# Side-chain swaps in a minibinder against a DUF3168 domain-containing protein

Target, a DUF3168 domain-containing protein: MVEAKIIAALGPLVNDRVYPDTATADTPLPFITFQRAGGAPLVYVDGTLPDKANARMQINVWGKGRAEVSRVMAAVEEALCSAPAFGLPLGGPIDRSDELTGFKGAQQDFSIWYERS

Starting minibinder: QNITLEDSDGTEFELSFKPFDDKDERPREYKKQFKKMIRKIIKEVKKKKKKKHHHHHHHKIKLKVLKFILKNLDKATPDEEDLMLLNIAELLQQ

Predicted complex (target, then binder):
């Protein structure tokens, strides 16, 4: 369950404020949302590669200011790309802002391998 | 046993090791050969970075990931080794 891997890895960073898709309007900052943005089929080469599934996961960090968001997203990258998830960052973070709330945000995508079932 | 990985330019990298029946009994030679392959990949990425300067951002990310895996491979469990191998296979296709 790839969602469980993400919640377990990122929960400690934001006092368990890690949500699929969206958070409620009264959620304290900072918080993290995530959504599946696809998965890449692996091009098979000679030999036997481990049999795991892939998910491309979009991670969104929301916070009060740019410094906080950048700090939290750096911690996200460290957590997801370390044990036990060992994800692969798919580029650097992209800055975002929510005009309605004034919240600062960042988005970064990660490739996560997980057990098929 | 051989596992062969290939980058987008057709360069091949081999992971060769003695067969084993259960990954939980994976020989220490496996990590040694895995590190050897990673070092060869790092060398190739550095070579291409100098040659293709306008793609510097992509090569910088690749080197960061490869160095992180190399640093942490000694403490990796067999399952973590498998995740690292899949990440490298995916990264080589980028």
């Amino acid at each position: 369950m790839v969602e469980a891997k993400i919640i377990a890895a990122l929960g400690p960073l934001v006092n368990d404020r890690v949500y699929p898709d969206t958070a409620t309007a009264d959620t304290p900052l900072p918080f993290i949302t995530f959504q599946r943005a696809g998965g890449a089929p692996l091009v098979y080469v000679d030999g036997t590669l481990p049999d795991k599934a892939n998910a491309r996961m979009q991670i969104n960090v929301w916070g009060k200011g740019r410094a906080e968001v950048s700090r939290v997203m750096a911690a996200v990258e460290e957590a997801l790309c370390s044990a036990p998830a060992f994800g692969l960052p798919l580029g650097g973070p992209i800055d975002r802002s929510d005009e309605l709330t004034g919240f600062k945000g960042a988005q970064q995508d990660f490739s996560i391998w997980y057990e098929r079932s | 046993q051989n596992i062969t990985l290939e980058d987008s330019d057709g360069t091949e990298f081999e992971l060769s090791f003695k067969p084993f029946d259960d990954k939980d009994e994976r020989p220490r030679e496996y990590k040694k050969q895995f590190k050897k392959m990673i070092r060869k990949i790092i060398k190739e990425v550095k070579k291409k970075k100098k040659k293709k300067h306008h793609h510097h951002h992509h090569h910088k990310i690749k080197l960061k990931v490869l160095k992180f895996i190399l640093k942490n491979l000694d403490k990796a469990t067999p399952d973590e080794e498998d995740l690292m191998l899949l990440n490298i296979a995916e990264l080589l296709q980028q």

All structures and binding outcomes here were computed, and none were measured.

## Trial 1: F68K and A89R

F68K with A89R weakened predicted binding. In the binder's second helix, Phe68 had rested against target Cys81, Ser82 and Phe86, whereas Lys68 formed a salt bridge with target Glu78. Binder position 89, in the third helix, only grazed the target before and after. Lost nonpolar contact was a plausible cause, though neither swap was isolated.

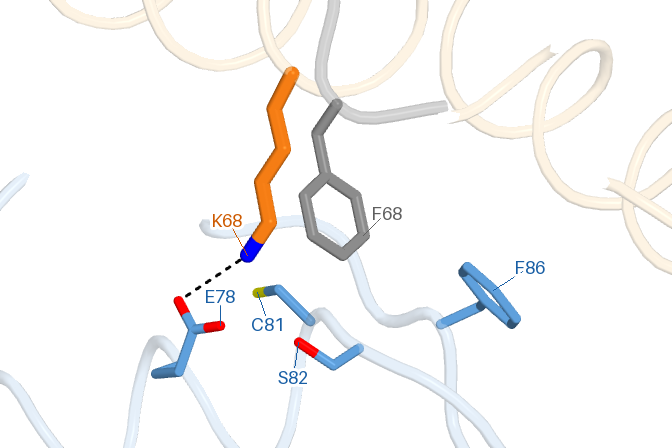
F68K, with the old side chain gray, the new one orange, and target Glu78, Cys81, Ser82 and Phe86 blue. Here and below, any dashes link polar atoms that lie close in one sampled model; a bond that most other predictions lack is treated as absent in the text.

## Trial 2: E80M

In this binder, E80M sharply reduced predicted binding. Glu80, in the third helix, had lain against target Phe86. Methionine might seem a natural partner for that ring, but the complex could no longer be modeled reliably, leaving no new contacts to interpret.

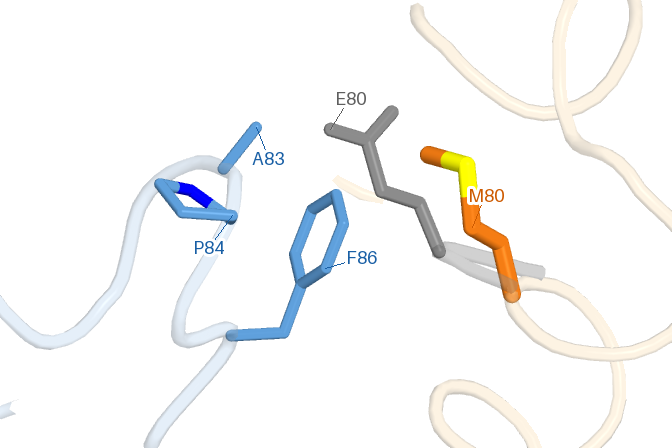
E80M beside target Ala83, Pro84 and Phe86.

## Trial 3: E6D and A89I

Modeling suggested that, upon E6D and A89I, the binder lost affinity. Its first-strand Glu6 had brushed target Val45, and its Ala89 target Leu42 and Leu49; neither replacement held a lasting contact. Binder Glu90 also lost its hydrogen bond to target Trp113, so the harm may have been indirect.

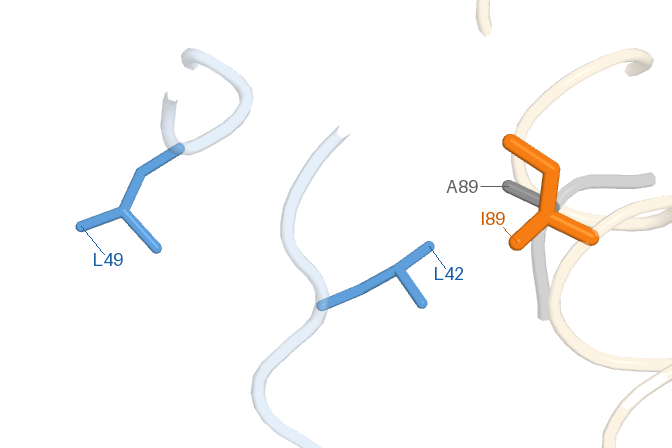
A89I with target Leu42 and Leu49.

## Trial 4: L85F and L91M

L85F with L91M greatly weakened predicted binding. In the third helix, binder position 85 traded target Leu49 and Pro50 for Val45, while Met91 stayed on target Leu88. Both swaps preserved hydrophobicity, which suggested that shape mattered at one or both sites.

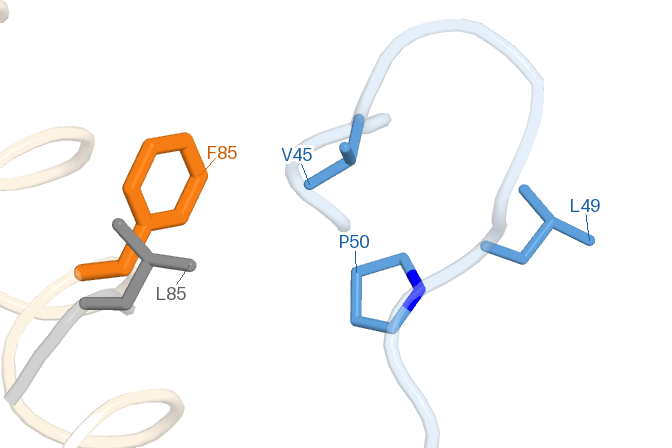
L85F near target Val45, Leu49 and Pro50.

## Trial 5: E80R

In this binder, E80R severely reduced computed binding. Arg80 still touched target Phe86, but binder Met84 lost that ring and binder Leu83 lost target Trp113. The longer, oppositely charged side chain may have disturbed the seating of the third helix.

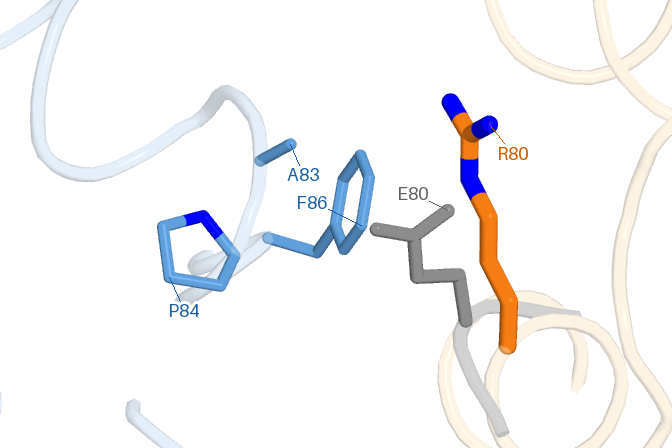
E80R beside target Ala83, Pro84 and Phe86.

## Trial 6: E81V and L86N

Modeling suggested that E81V and L86N cost the binder much of its affinity. Its position 81 made no consistent contact either way. Binder Leu86 had nestled against target Pro50, Lys52 and Trp113, but Asn86 kept only Trp113, and the binder shifted. A polar amide probably suited this spot poorly, although it was not tested alone.

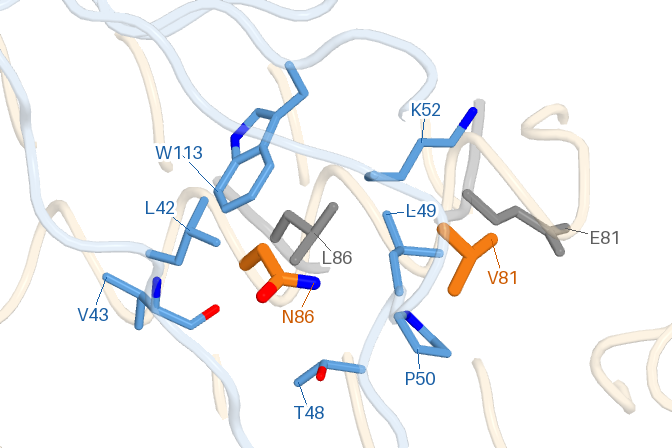
L86N and E81V, with target residues including Pro50, Lys52 and Trp113.

## Trial 7: I61R

I61R strengthened predicted binding and was carried into the running best. In the binder's second helix, Ile61 had sat against target Gly91, while Arg61 only skimmed target Pro89 and Gly91. Arginine may suit a partly exposed site, but the contacts did not explain the gain.

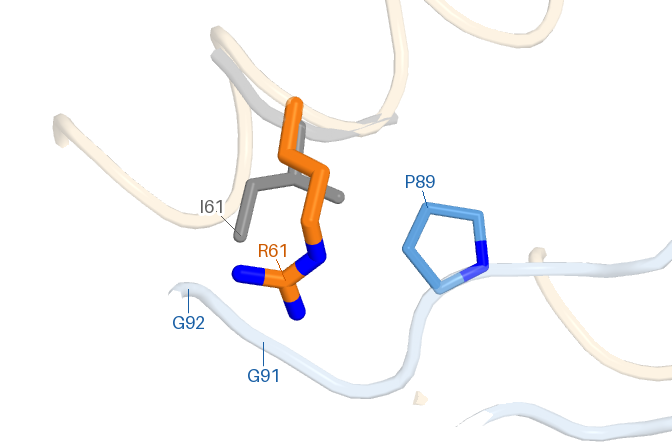
I61R near target Pro89, Gly91 and Gly92.

## Trial 8: F68L and D82F

In this binder, F68L with D82F boosted predicted binding, and both joined I61R in the running best. Binder position 68 moved from target Cys81, Ser82 and Phe86 to Glu78. In the third helix, Asp82 had touched target Pro50, whereas Phe82 covered target Thr48 and Leu49.

The binder also repositioned. Its Asn72 met target Ser82 and hydrogen-bonded to the backbone of target Ala83, which binder Lys75 now touched, while binder Val65 left target Leu88 and binder Leu83 left target Phe86. The new seating may have supplied the gain, but neither swap could be credited alone.

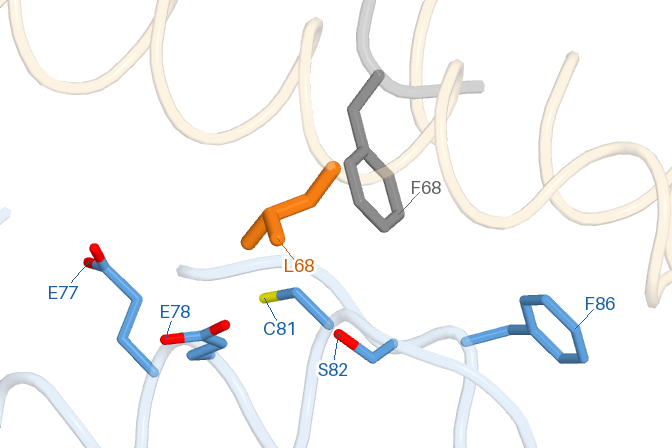
F68L with target Glu77, Glu78, Cys81, Ser82 and Phe86.

## Trial 9: A76M and N87K

Modeling suggested a large loss of affinity upon A76M and N87K, with no dependable bound arrangement. The binder's loop residue Ala76 had touched target Phe86, and its third-helix Asn87 had hydrogen-bonded to target Trp113 and the Phe86 backbone. Methionine could have crowded the ring, and lysine's charged amine cannot accept a hydrogen bond as an amide does.

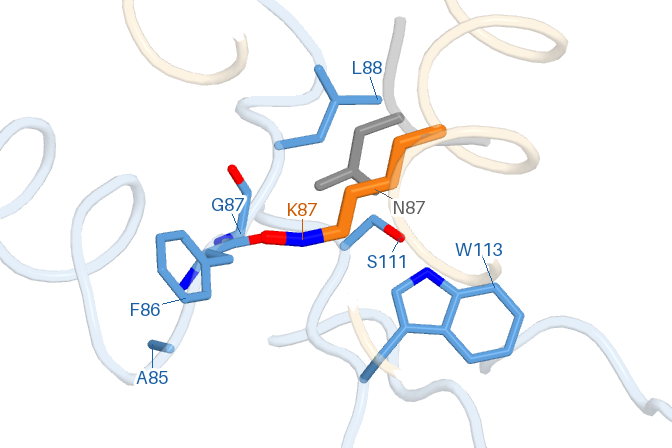
N87K among target Phe86, Gly87, Leu88 and Trp113.

## Trial 10: E6T

E6T left predicted binding essentially unchanged and was not kept. Neither side chain at this binder strand position engaged the target consistently. A salt bridge appeared between binder Arg61 and target Glu77 without evident benefit.

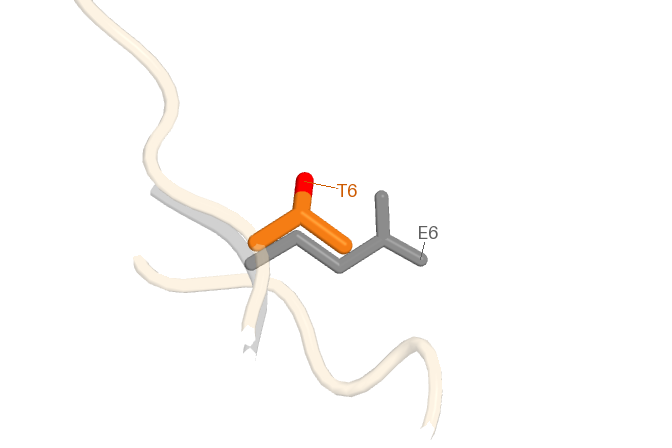
E6T, with no target residue near enough to be drawn.

## Trial 11: E80R and L91K

In this binder, E80R with L91K drastically reduced predicted binding, and no trustworthy complex emerged. Binder Glu80 had contacted target Phe86, and binder Leu91 target Leu88. E80R had already hurt the starting design alone, and a charge facing leucine may have added to the damage.

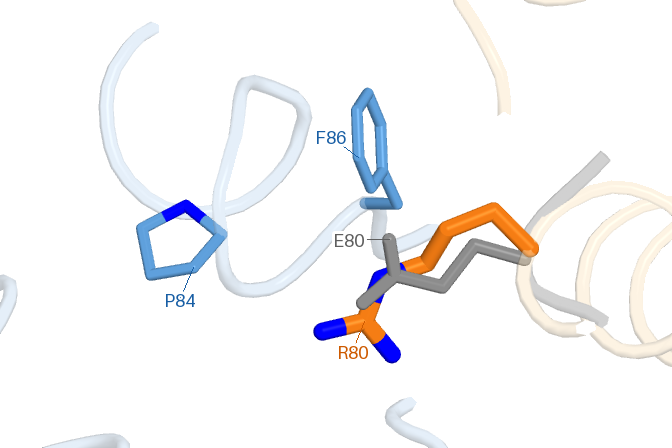
E80R beside target Pro84 and Phe86.

## Trial 12: M84I and L91M

Modeling suggested that, upon M84I and L91M, affinity fell steeply. These third-helix positions kept their respective target partners, Phe86 and Leu88. However, binder Asp79 and Leu83 lost target Leu49, and binder Glu90 lost target Leu42, so modest shape changes may have spread along the helix.

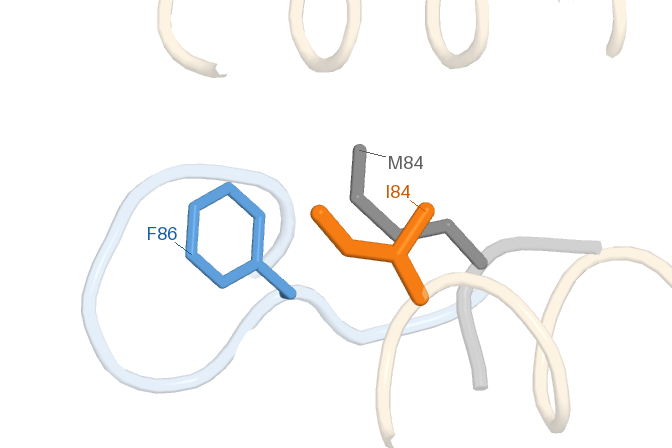
M84I beside target Phe86.

## Trial 13: L86Y

L86Y left predicted binding about the same and was not kept. Binder Tyr86 retained leucine's target partners, Tyr44 and Trp113, added Val45, Thr48, Leu49 and Pro50, and hydrogen-bonded to Thr48. Meanwhile, binder Asp79, Phe82 and Leu83 all lost target Leu49, which may have canceled the gains.

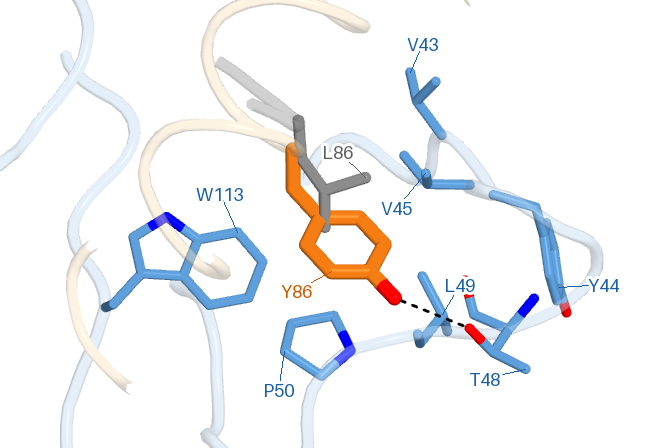
L86Y among target Tyr44, Val45, Thr48, Leu49, Pro50 and Trp113.

## Trial 14: F82V

In this binder, F82V did not appreciably alter predicted binding, so Phe82 stayed. Valine kept target Leu49 but gave up Thr48, while binder Arg61 and Lys71 gained salt bridges to target Glu77 and Glu78, respectively. A smaller nonpolar side chain seemed sufficient here.

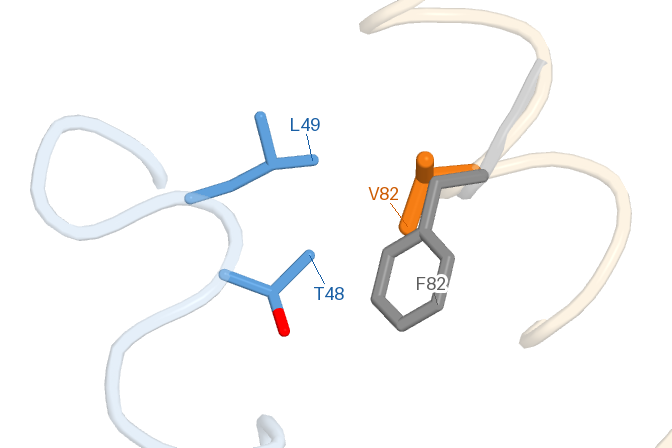
F82V beside target Thr48 and Leu49.

## Trial 15: M84I and L86Y

Modeling suggested that, upon M84I and L86Y, the binder roughly retained its affinity; neither was kept. Its Ile84 met target Phe86 as methionine had, and its Tyr86 held target Trp113 but not Tyr44. Since M84I was tolerated here, L91M became the likelier culprit in trial 12.

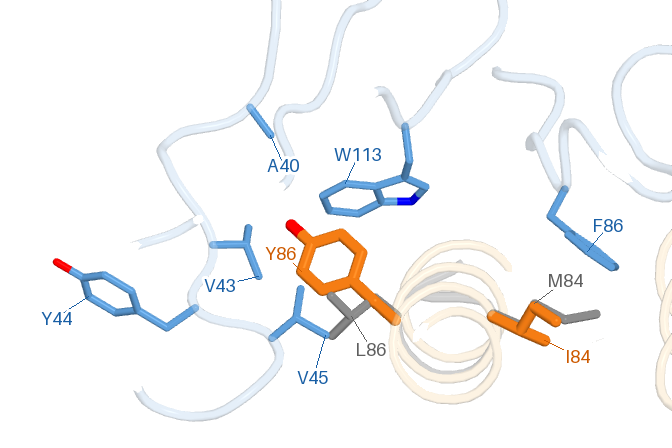
L86Y and M84I, with target residues including Tyr44, Phe86 and Trp113.

## Trial 16: E6T and L68N

E6T with L68N greatly weakened predicted binding. Binder position 6 still had no lasting contact. Binder Leu68 had leaned on target Glu78, but Asn68 merely brushed target Cys81. The binder shifted, and its Asn72 and Lys75 lost their hold on the target's Ser82–Ala83 stretch.

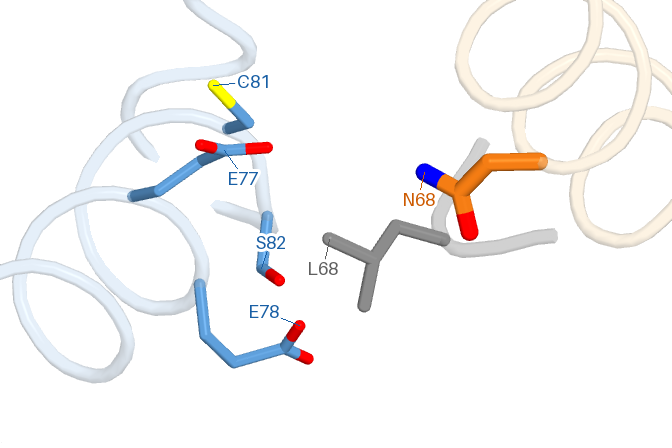
L68N near target Glu77, Glu78, Cys81 and Ser82.

## Trial 17: K75E and E90K

In this binder, K75E with E90K reduced predicted binding. Second-helix position 75 let go of target Ala83, and neighboring Ala76 lost target Phe86. Third-helix position 90 kept target Leu88 but traded Leu42 for Leu90. The effects of the two charge reversals could not be separated.

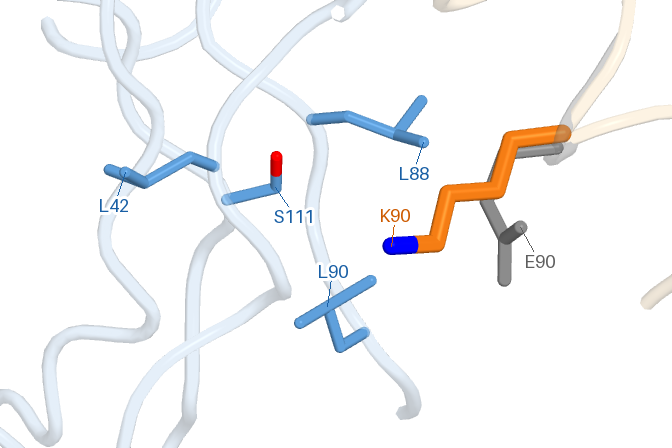
E90K among target Leu42, Leu88, Leu90 and Ser111.

## Trial 18: L68N

Modeling suggested that L68N alone cost the binder much of its affinity, enough to account for trial 16. Contact with target Glu78 again gave way to a faint touch on Cys81, and binder Asn72 and Lys75 lost the same partners. Leucine probably helped seat this part of the second helix.

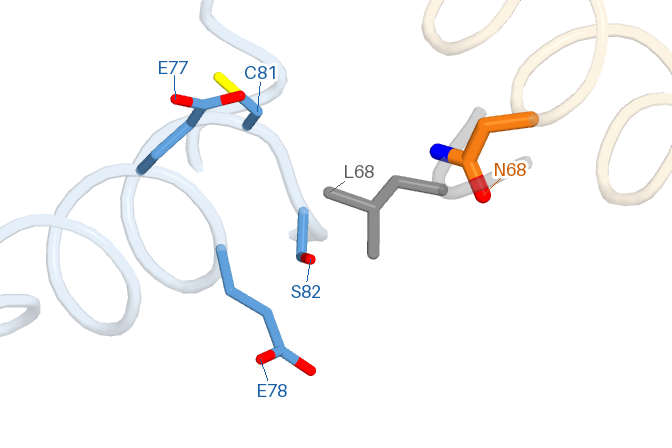
L68N with target Glu77, Glu78, Cys81 and Ser82.

## Trial 19: E80V and L91Y

E80V with L91Y severely weakened predicted binding. The new side chains still reached target Phe86 and Leu88, respectively, and binder Asp79 gained a salt bridge to target Lys52. Yet binder Phe82 and Leu83 lost target Leu49, and binder Arg61 lost target Gly91, suggesting a poorer overall fit from either swap or both.

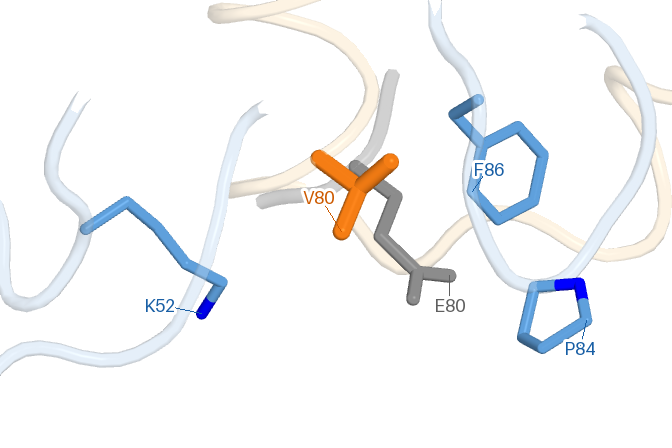
E80V near target Lys52, Pro84 and Phe86.

## The design with I61R, F68L and D82F

The overall best carried I61R, F68L and D82F. It was predicted to bind far better than the start, with a confidently modeled interface.

Final sequence: QNITLEDSDGTEFELSFKPFDDKDERPREYKKQFKKMIRKIIKEVKKKKKKKHHHHHHHKRKLKVLKLILKNLDKATPDEEFLMLLNIAELLQQ

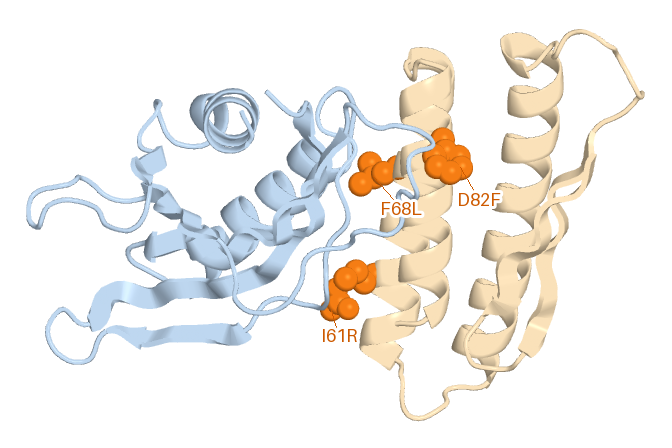
The whole final complex, with the target pale blue, the binder pale orange and the side chains changed from the start as orange spheres.

## What this target wants from a binder

The predictions favored two helices making largely nonpolar contacts, supported by hydrogen bonds to the target's backbone. On the binder's second helix, they favored arginine at 61, beside target Gly91 and Gly92, and leucine rather than asparagine at 68, against target Glu78. Binder Lys64 paired with target Glu77, while binder Asn72 and Lys75 held the loop around target Ala83.

On the third helix, the favored design set Glu80 and Met84 against target Phe86, Leu83 and Leu86 against target Trp113, and Leu91 against target Leu88. The amide of binder Asn87 bridged target Trp113 and the Phe86 backbone. Binder position 82 accepted phenylalanine or valine beside target Leu49, 86 accepted leucine or tyrosine, and 84 tolerated isoleucine alongside Tyr86.

The predictions disfavored every design that replaced binder Glu80 or Leu91, although only Glu80 was changed alone. They also disfavored paired swaps that included asparagine at 86, lysine at 87, larger residues at 89, or reversed charges at 75 and 90. Preserving the fit of both helices appeared to matter more than adding salt bridges or hydrogen bonds.